Biochemist: What surface does this minibinder cover on the UPF0302 domain-containing protein from Staphylococcus massiliensis?

Target: MSTTSITWDKQNFIEYLLFHYEFKSRISVWILNYIKADLETLERMHFVDTIVPSHQTLELSVNHAYHIGVKLTRDGETYYKNNMIFKLIATTHEPFDLKIHFEKGKRNDRYDTLLFNQLLASPSYEAYLQDLYDIHLSQPDQEHLIHELKASIDLSLQLKQEDRFKQYSHILNSIQFRNFK

Starting binder: MDLRALKRIFEAVLNNMEVRSGRYSKAEILEGLDAFEFIVDFKAKAEGSHDREVEELRDLLREYRERVRR

Predicted structure:
């Protein structure tokens, strides 16, 4: 799994969002197009399902979602003003998480696949492991991902990539643990 | 980010607003434009970019802002 692959996956998912959804706050269209177009911002952004309390988090909501239109949590403070949020995302360089609020009861399979692939690609994966328990994967999809993960573990051993081996093994164990719950 | 990317962002958002015309208030449109103009100026200054592309984009933003205000 390469950083380039996950970067392209995130960009494609933003394109999918912009094509298939309307957003409660129109500033979301500006922000998403900015993230899609700016590689530096795209790479430091991480999609989440479960908000990590200590992380800078941008929340966007599609139409008919329960949540408000746009919200940024940064350094313990909450921002609701659209133009300030856009400026902060575009002019700072800190990593941030992006939560998309979909309509209640309408989980998005593409989002779930992306969340899983981010766990595989990110050295910071441990902060995001809660997402693994919440995502929906069909049994065939999960079996496929486990197979690919085992192959990645074997490769990491051959290449003596200790950090990758530990990461992939931790994710595999977490998948297998969630299956017994 | 290069200035061609900034121009593509502007064009993509305008196209989205055109497709959904009548769904944006003037205030919402101007709010987004204000933020984007600040970002363009910020990026141009940080990059040391001062060329015709920056001025062309500024002119496009100014022209669009004037149309919105009418």
């Amino acid at each position: 799994m390469s950083t380039t692959s996950i970067t392209w996956d995130k960009q494609n998912f933003i394109e999918y969002l912009l094509f298939h959804y309307e957003f409660k706050s129109r500033i979301s269209v500006w922000i998403l197009n900015y993230i899609k177009a700016d590689l530096e911002t795209l790479e430091r952004m991480h999609f989440v399902d479960t908000i990590v309390p200590s992380h800078q988090t941008l929340e966007l909501s599609v139409n008919h979602a329960y949540h408000i239109g746009v919200k940024l949590t940064r350094d313990g403070e909450t921002y609701y003003k659209n133009n300030m949020i856009f400026k902060l995302i575009a002019t700072t360089h800190e990593p941030f998480d992006l939560k998309i609020h979909f309509e209640k009861g309408k989980r998005n399979d593409r989002y779930d696949t992306l969340l899983f692939n981010q766990l595989l690609a990110s050295p910071s994966y441990e902060a995001y492991l809660q997402d693994l328990y919440d995502i929906h994967l069909s049994q065939p999809d999960q079996e496929h991902l486990i197979h690919e993960l085992k192959a990645s573990i074997d490769l990491s051993l051959q290449l003596k990539q200790e950090d990758r081996f530990k990461q992939y093994s931790h994710i595999l164990n977490s998948i297998q643990f969630r299956n017994f719950k | 980010m290069d200035l061609r990317a900034l121009k593509r962002i502007f064009e993509a958002v305008l196209n989205n607003m055109e497709v959904r015309s009548g769904r944006y208030s003037k205030a919402e449109i101007l709010e987004g434009l204000d933020a984007f103009e600040f970002i363009v100026d910020f990026k141009a200054k940080a990059e040391g970019s001062h060329d015709r592309e920056v001025e062309e984009l500024r002119d496009l933003l100014r022209e669009y802002r004037e149309r919105v205000r009418r």

Structural biologist: Two binder helices cover a helical patch around the target's Trp30, Tyr34 and Phe86, while their connecting loop reaches target Glu22 and Arg26. All structures and outcomes here are computed, not measured.

Biochemist: How do the binder edits p.Met1Phe and p.Arg20His affect the favourability of binding?

Structural biologist: It is predicted to fall, so the start remains the working design. Phe1 loses methionine's contacts with target Tyr34 and Asp38. In the loop, His20 hydrogen-bonds to target Glu22 where arginine forms a salt bridge. Either change could be responsible.

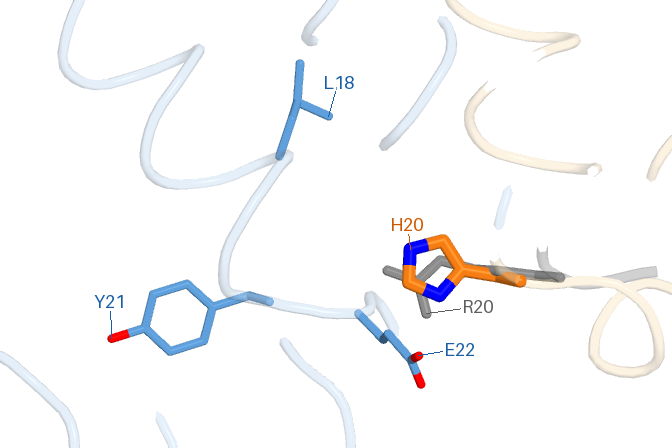
Close-up of p.Arg20His near target Glu22, with the old side chain gray, the new one orange and target residues blue. Dashes in these pictures mark polar contacts in a single prediction; the description keeps to bonds found in a majority of the models.

Biochemist: Do p.Ala35Leu and p.Phe36Leu make a better binder?

Structural biologist: No, a far worse one in the prediction. On the second helix, Leu35 trades target Lys87 for Ile27, while Leu36 still meets target Trp30 and Phe86. The binder shifts, perhaps because of the added bulk or the missing ring, and its Met1 loses contact.

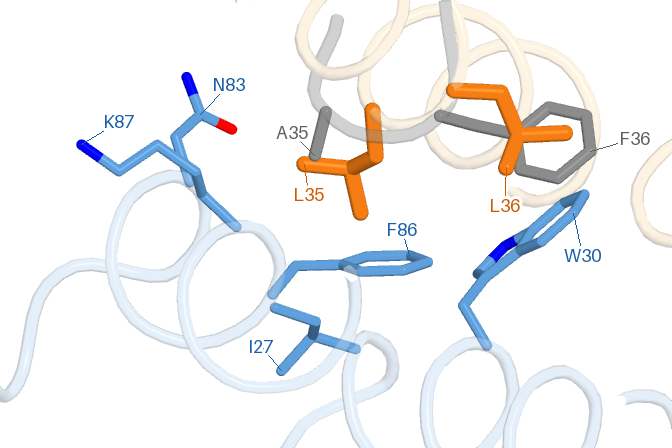
Edits p.Ala35Leu and p.Phe36Leu beside target Ile27, Trp30 and Phe86.

Biochemist: Do p.Ala5Ile, p.Leu33Val and p.Ile39Met tighten or loosen the modelled complex?

Structural biologist: They loosen it greatly. Beforehand, Ala5 grazes target Ala37, Leu33 meets target Trp30, and Ile39 nestles against target Phe86, Lys87 and Ala90. The mutant cannot be placed reliably, so its contacts are unknown.

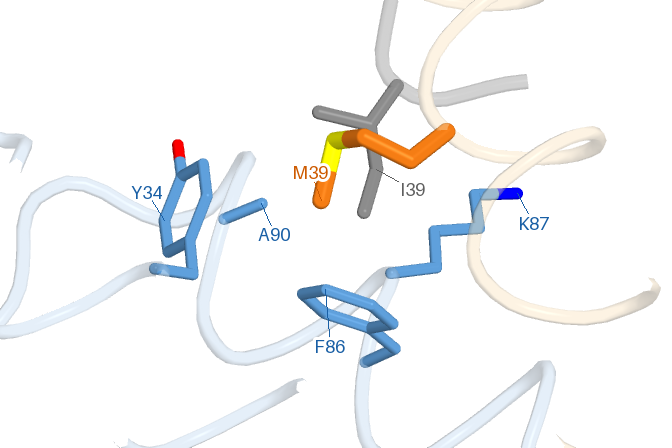
Edit p.Ile39Met among target Phe86, Lys87 and Ala90.

Biochemist: Do p.Ile9Tyr, p.Arg20Leu and p.Ile39Leu give better affinity than the working design has?

Structural biologist: No, far poorer predicted affinity, with no dependable pose. Tyrosine might crowd Ile9's site against target Asn33, Tyr34 and Ala37, but the mutant also removes Arg20's charge and reshapes position 39.

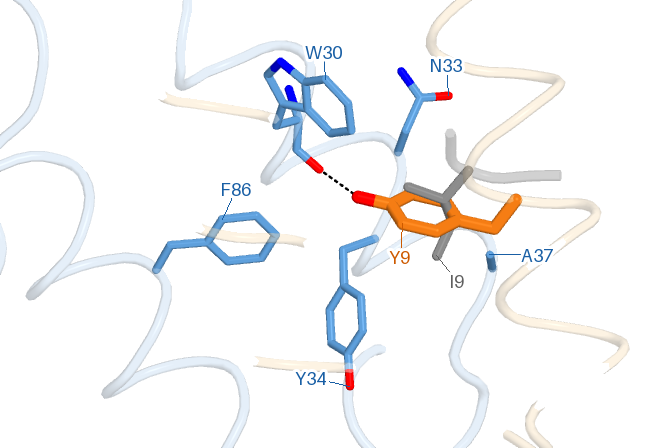
Edit p.Ile9Tyr near target Asn33, Tyr34 and Ala37.

Biochemist: What happens to binding favourability with p.Ile9Leu and p.Glu28Ser?

Structural biologist: It drops sharply in the model, and placement becomes uncertain. Glu28 only brushes target Arg26, and leucine matches isoleucine in size. Branching at position 9 may matter, though the contacts don't settle it.

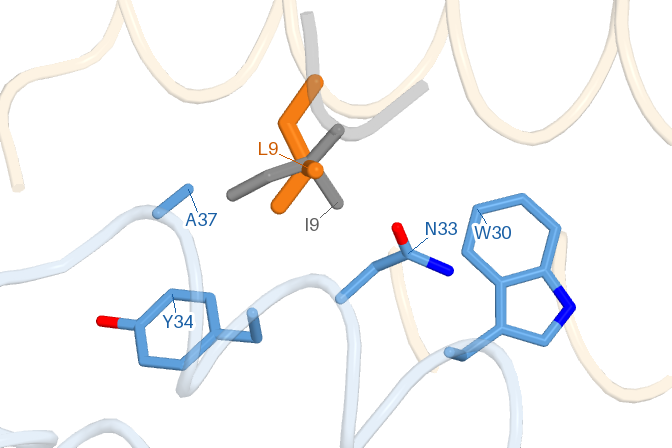
Edit p.Ile9Leu facing target Trp30, Asn33 and Tyr34.

Biochemist: Is the binder better with p.Arg20Met and p.Phe42Asn?

Structural biologist: No, it is predicted to be much worse. Met20 touches target Glu22 without the salt bridge, and Asn42 still meets target Thr91 with a smaller, polar side chain. Keeping the same neighbours seems insufficient when the chemistry changes.

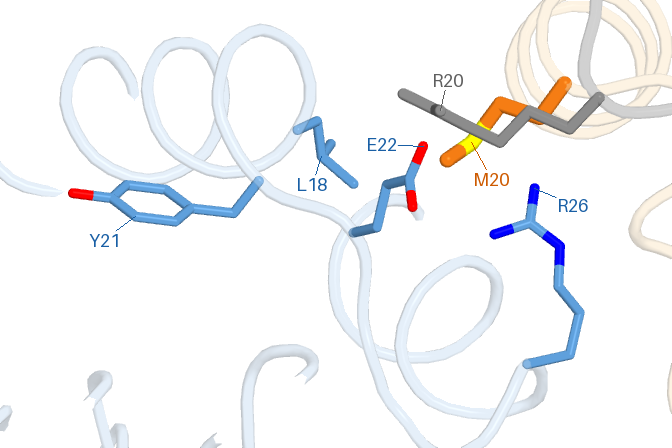
Edit p.Arg20Met beside target Tyr21 and Glu22.

Biochemist: Is the modelled complex tighter or looser with p.Phe10Met and p.Phe36Met?

Structural biologist: Much looser. Position 10 leaves target Trp30, and position 36 keeps that contact but loses target Phe86. The binder's Arg20 salt bridge also goes. Flexible methionines probably substitute poorly for flat rings on this aromatic patch.

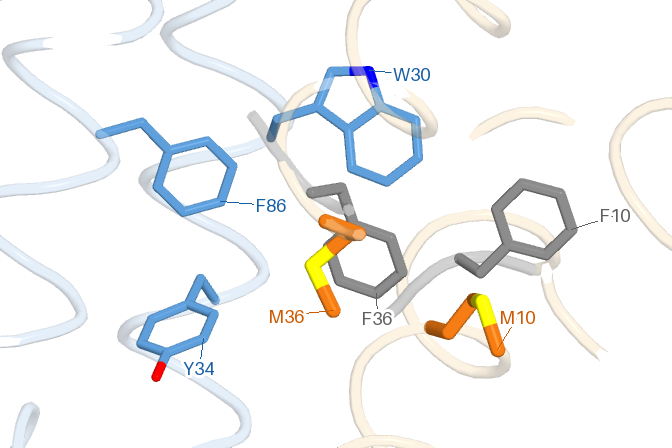
Edits p.Phe36Met and p.Phe10Met around target Trp30 and Phe86.

Biochemist: Does affinity improve with p.Arg20Ala, p.Phe38Ile and p.Lys43Ile?

Structural biologist: No, computed affinity is far poorer. Alanine cannot make Arg20's salt bridge, Ile43 cannot reproduce lysine's hydrogen bond to the target's Ala90 backbone, and position 38 loses its ring beside target Lys87. Without a trustworthy pose, these remain possible causes.

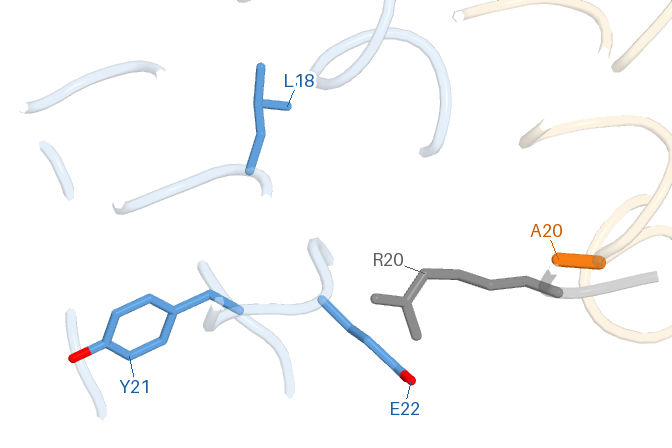
Edit p.Arg20Ala, overlaid on the earlier design's pose, near target Glu22.

Biochemist: How does favourability respond to p.Glu31Arg, p.Phe38Ile and p.Phe42Asp?

Structural biologist: It is predicted to fall steeply, with no clear docking arrangement. The edits replace Glu31, which hydrogen-bonds to target Asn82, and the rings against target Lys87 and Thr91. Charge reversal and lost packing could both contribute.

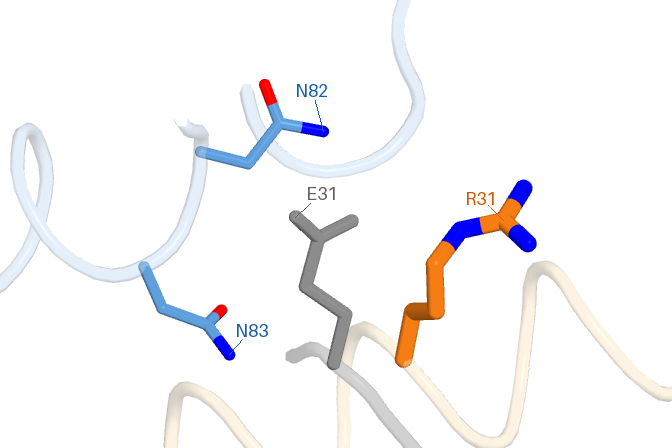
Edit p.Glu31Arg beside target Asn82 and Asn83.

Biochemist: Do p.Phe38Trp and p.Phe42Arg make a better binder?

Structural biologist: Yes, according to the prediction, and both enter the working design. Trp38 keeps target Lys87 and also reaches Thr91, which the binder's Arg42 still touches. The larger ring plausibly covers more surface, although neither edit is tested alone.

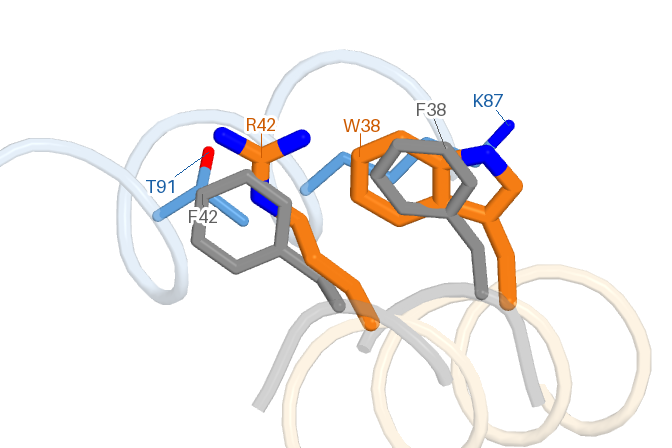
Edits p.Phe38Trp and p.Phe42Arg beside target Lys87 and Thr91.

Biochemist: Do p.Val13Tyr and p.Tyr24Leu tighten or loosen the computed complex?

Structural biologist: They loosen it greatly, leaving the pose unresolved. Val13 sits against target Trp30 and Asn33, where tyrosine may not fit. Leu24 lacks a hydroxyl to replace Tyr24's hydrogen bond to the target's Phe23 backbone.

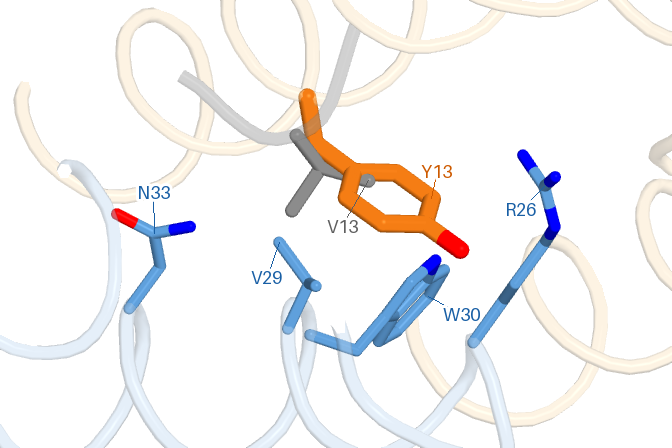
Edit p.Val13Tyr among target Val29, Trp30 and Asn33.

Biochemist: Do p.Glu31Ile, p.Phe36Tyr and p.Arg42Gln raise affinity?

Structural biologist: No, expected affinity is much poorer, and no reliable pose emerges. Ile31's side chain cannot hydrogen-bond to target Asn82, and Tyr36 might bury a hydroxyl against target Trp30 and Phe86. Gln42's effect near target Thr91 is unclear.

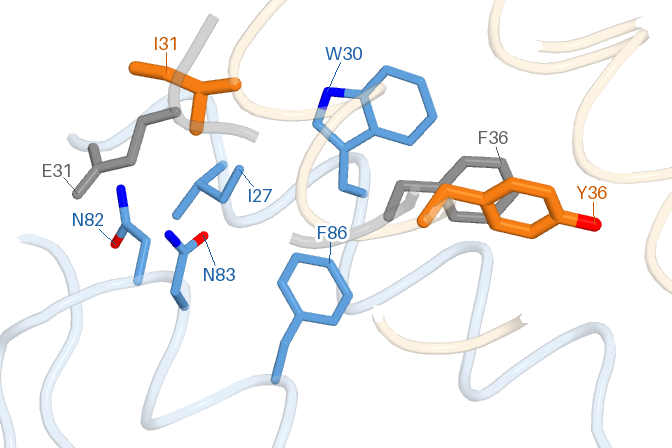
Edits p.Phe36Tyr and p.Glu31Ile near target Trp30, Asn82 and Phe86.

Biochemist: How do p.Met17Ser, p.Glu31Gln and p.Leu33Ile affect favourability?

Structural biologist: It rises in the model, so all three carry forward. Ser17 loses methionine's contact with target Arg26, Gln31 loses the hydrogen bond to target Asn82, and Ile33 only skims target Trp30. In the loop, Val19 reaches target Arg26, Arg20 loses its salt bridge, and Glu18 approaches the like-charged target Glu22. These contacts don't readily explain the gain.

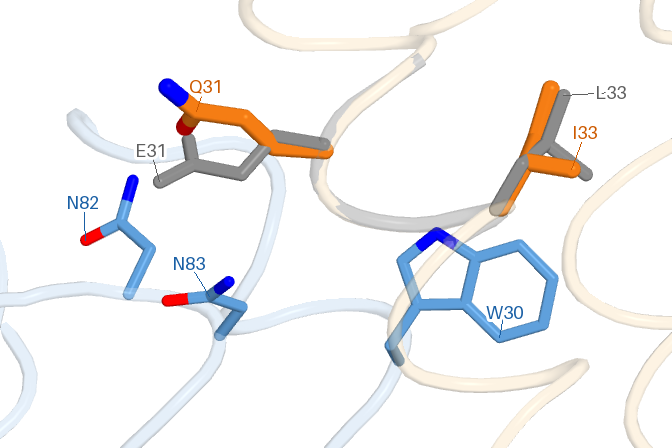
Edits p.Glu31Gln and p.Leu33Ile near target Trp30, Asn82 and Asn83.

Biochemist: Is it a better binder with p.Ile9Val, p.Gly22Val and p.Gln31Glu?

Structural biologist: Yes, it is predicted to be, and this becomes the working design. Val9 keeps target Trp30, Asn33 and Tyr34 while releasing Ala37. Restored Glu31 regains its bond to target Asn82. Val22 and Arg20 now touch target Glu22, and the binder's Glu18 withdraws, possibly easing repulsion. No single edit can take the credit.

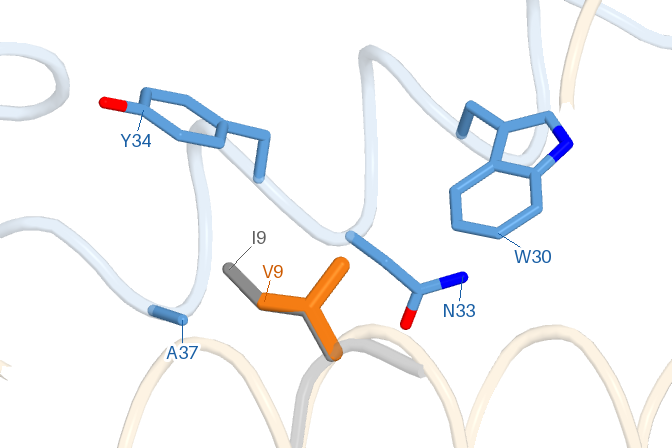
Edit p.Ile9Val facing target Trp30, Asn33, Tyr34 and Ala37.

Biochemist: Does the modelled complex tighten or loosen with p.Tyr24Arg, p.Glu28Arg and p.Phe36Trp?

Structural biologist: It loosens greatly, with no credible placement. Tyr24 and Glu28 hydrogen-bond to the target backbone and flank target Arg26, so arginines there could be repelled. Trp36 may also be too large beside target Trp30 and Phe86.

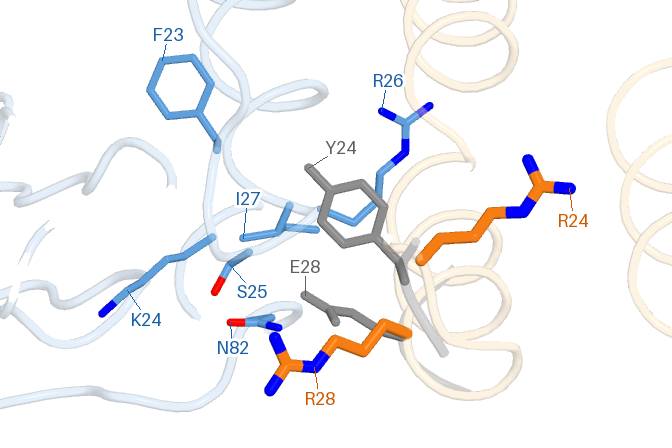
Edits p.Tyr24Arg and p.Glu28Arg, overlaid on the earlier design's pose, near target Phe23 and Arg26.

Biochemist: Do p.Val13Met, p.Asn16Asp and p.Tyr24Val give better affinity?

Structural biologist: No, predicted affinity is poorer. Met13 trades packing against target Asn33 for Arg26. Asp16 forms a salt bridge with that arginine but leaves target Val29, and Val24 loses target Phe23 and Ser25. The new charge pair apparently doesn't offset the losses.

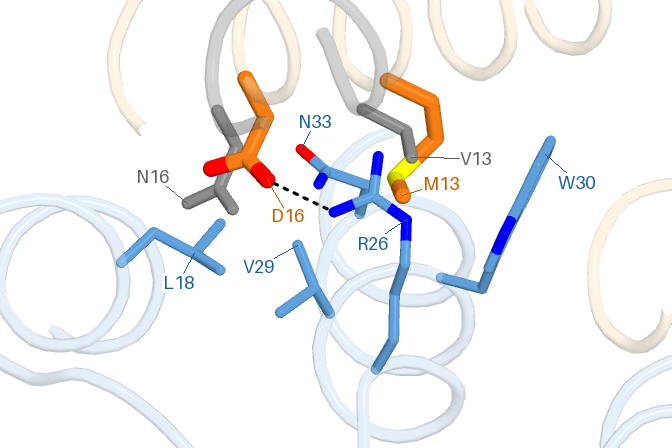
Edits p.Val13Met and p.Asn16Asp near target Arg26, Val29 and Asn33.

Biochemist: Which design is best overall?

Structural biologist: The one carrying p.Ile9Val, p.Met17Ser, p.Gly22Val, p.Leu33Ile, p.Phe38Trp and p.Phe42Arg. It is predicted to bind far better than the start, with a confidently modelled interface.

Its sequence: MDLRALKRVFEAVLNNSEVRSVRYSKAEILEGIDAFEWIVDRKAKAEGSHDREVEELRDLLREYRERVRR

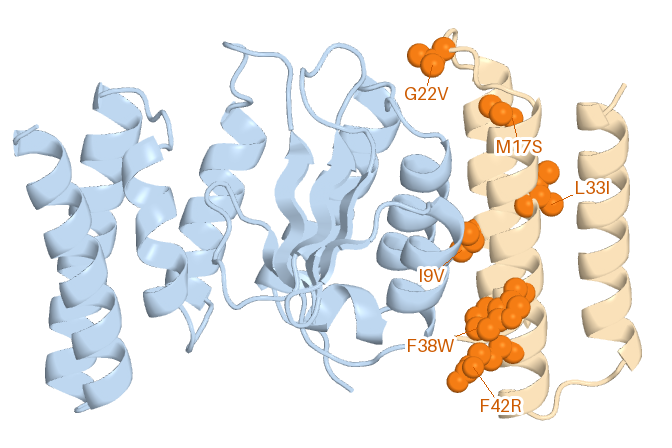
The whole final complex, with the target pale blue, the binder pale orange and side chains that differ from the start as orange spheres.

Biochemist: So what does this target want from a binder?

Structural biologist: The edits come in groups, so individual preferences are inferred. The predictions favor binder Phe10 and Phe36 on the patch formed by target Trp30 and Phe86, with compact, branched side chains at 9 and 13, alanine at 35 and isoleucine at 39. They also favor Trp38 with Arg42 over target Lys87 and Thr91.

Around that core, they favor hydrogen-bonding side chains: Asn16, Tyr24 and Glu28 near target Arg26, Glu31 at target Asn82, and Lys43 at target Ala90. Every mutant replacing binder Arg20 fares worse, although its salt bridge appears dispensable. The predictions argue against replacing the binder's Phe36, enlarging positions 9, 13 or 35, or placing positive charges beside target Arg26.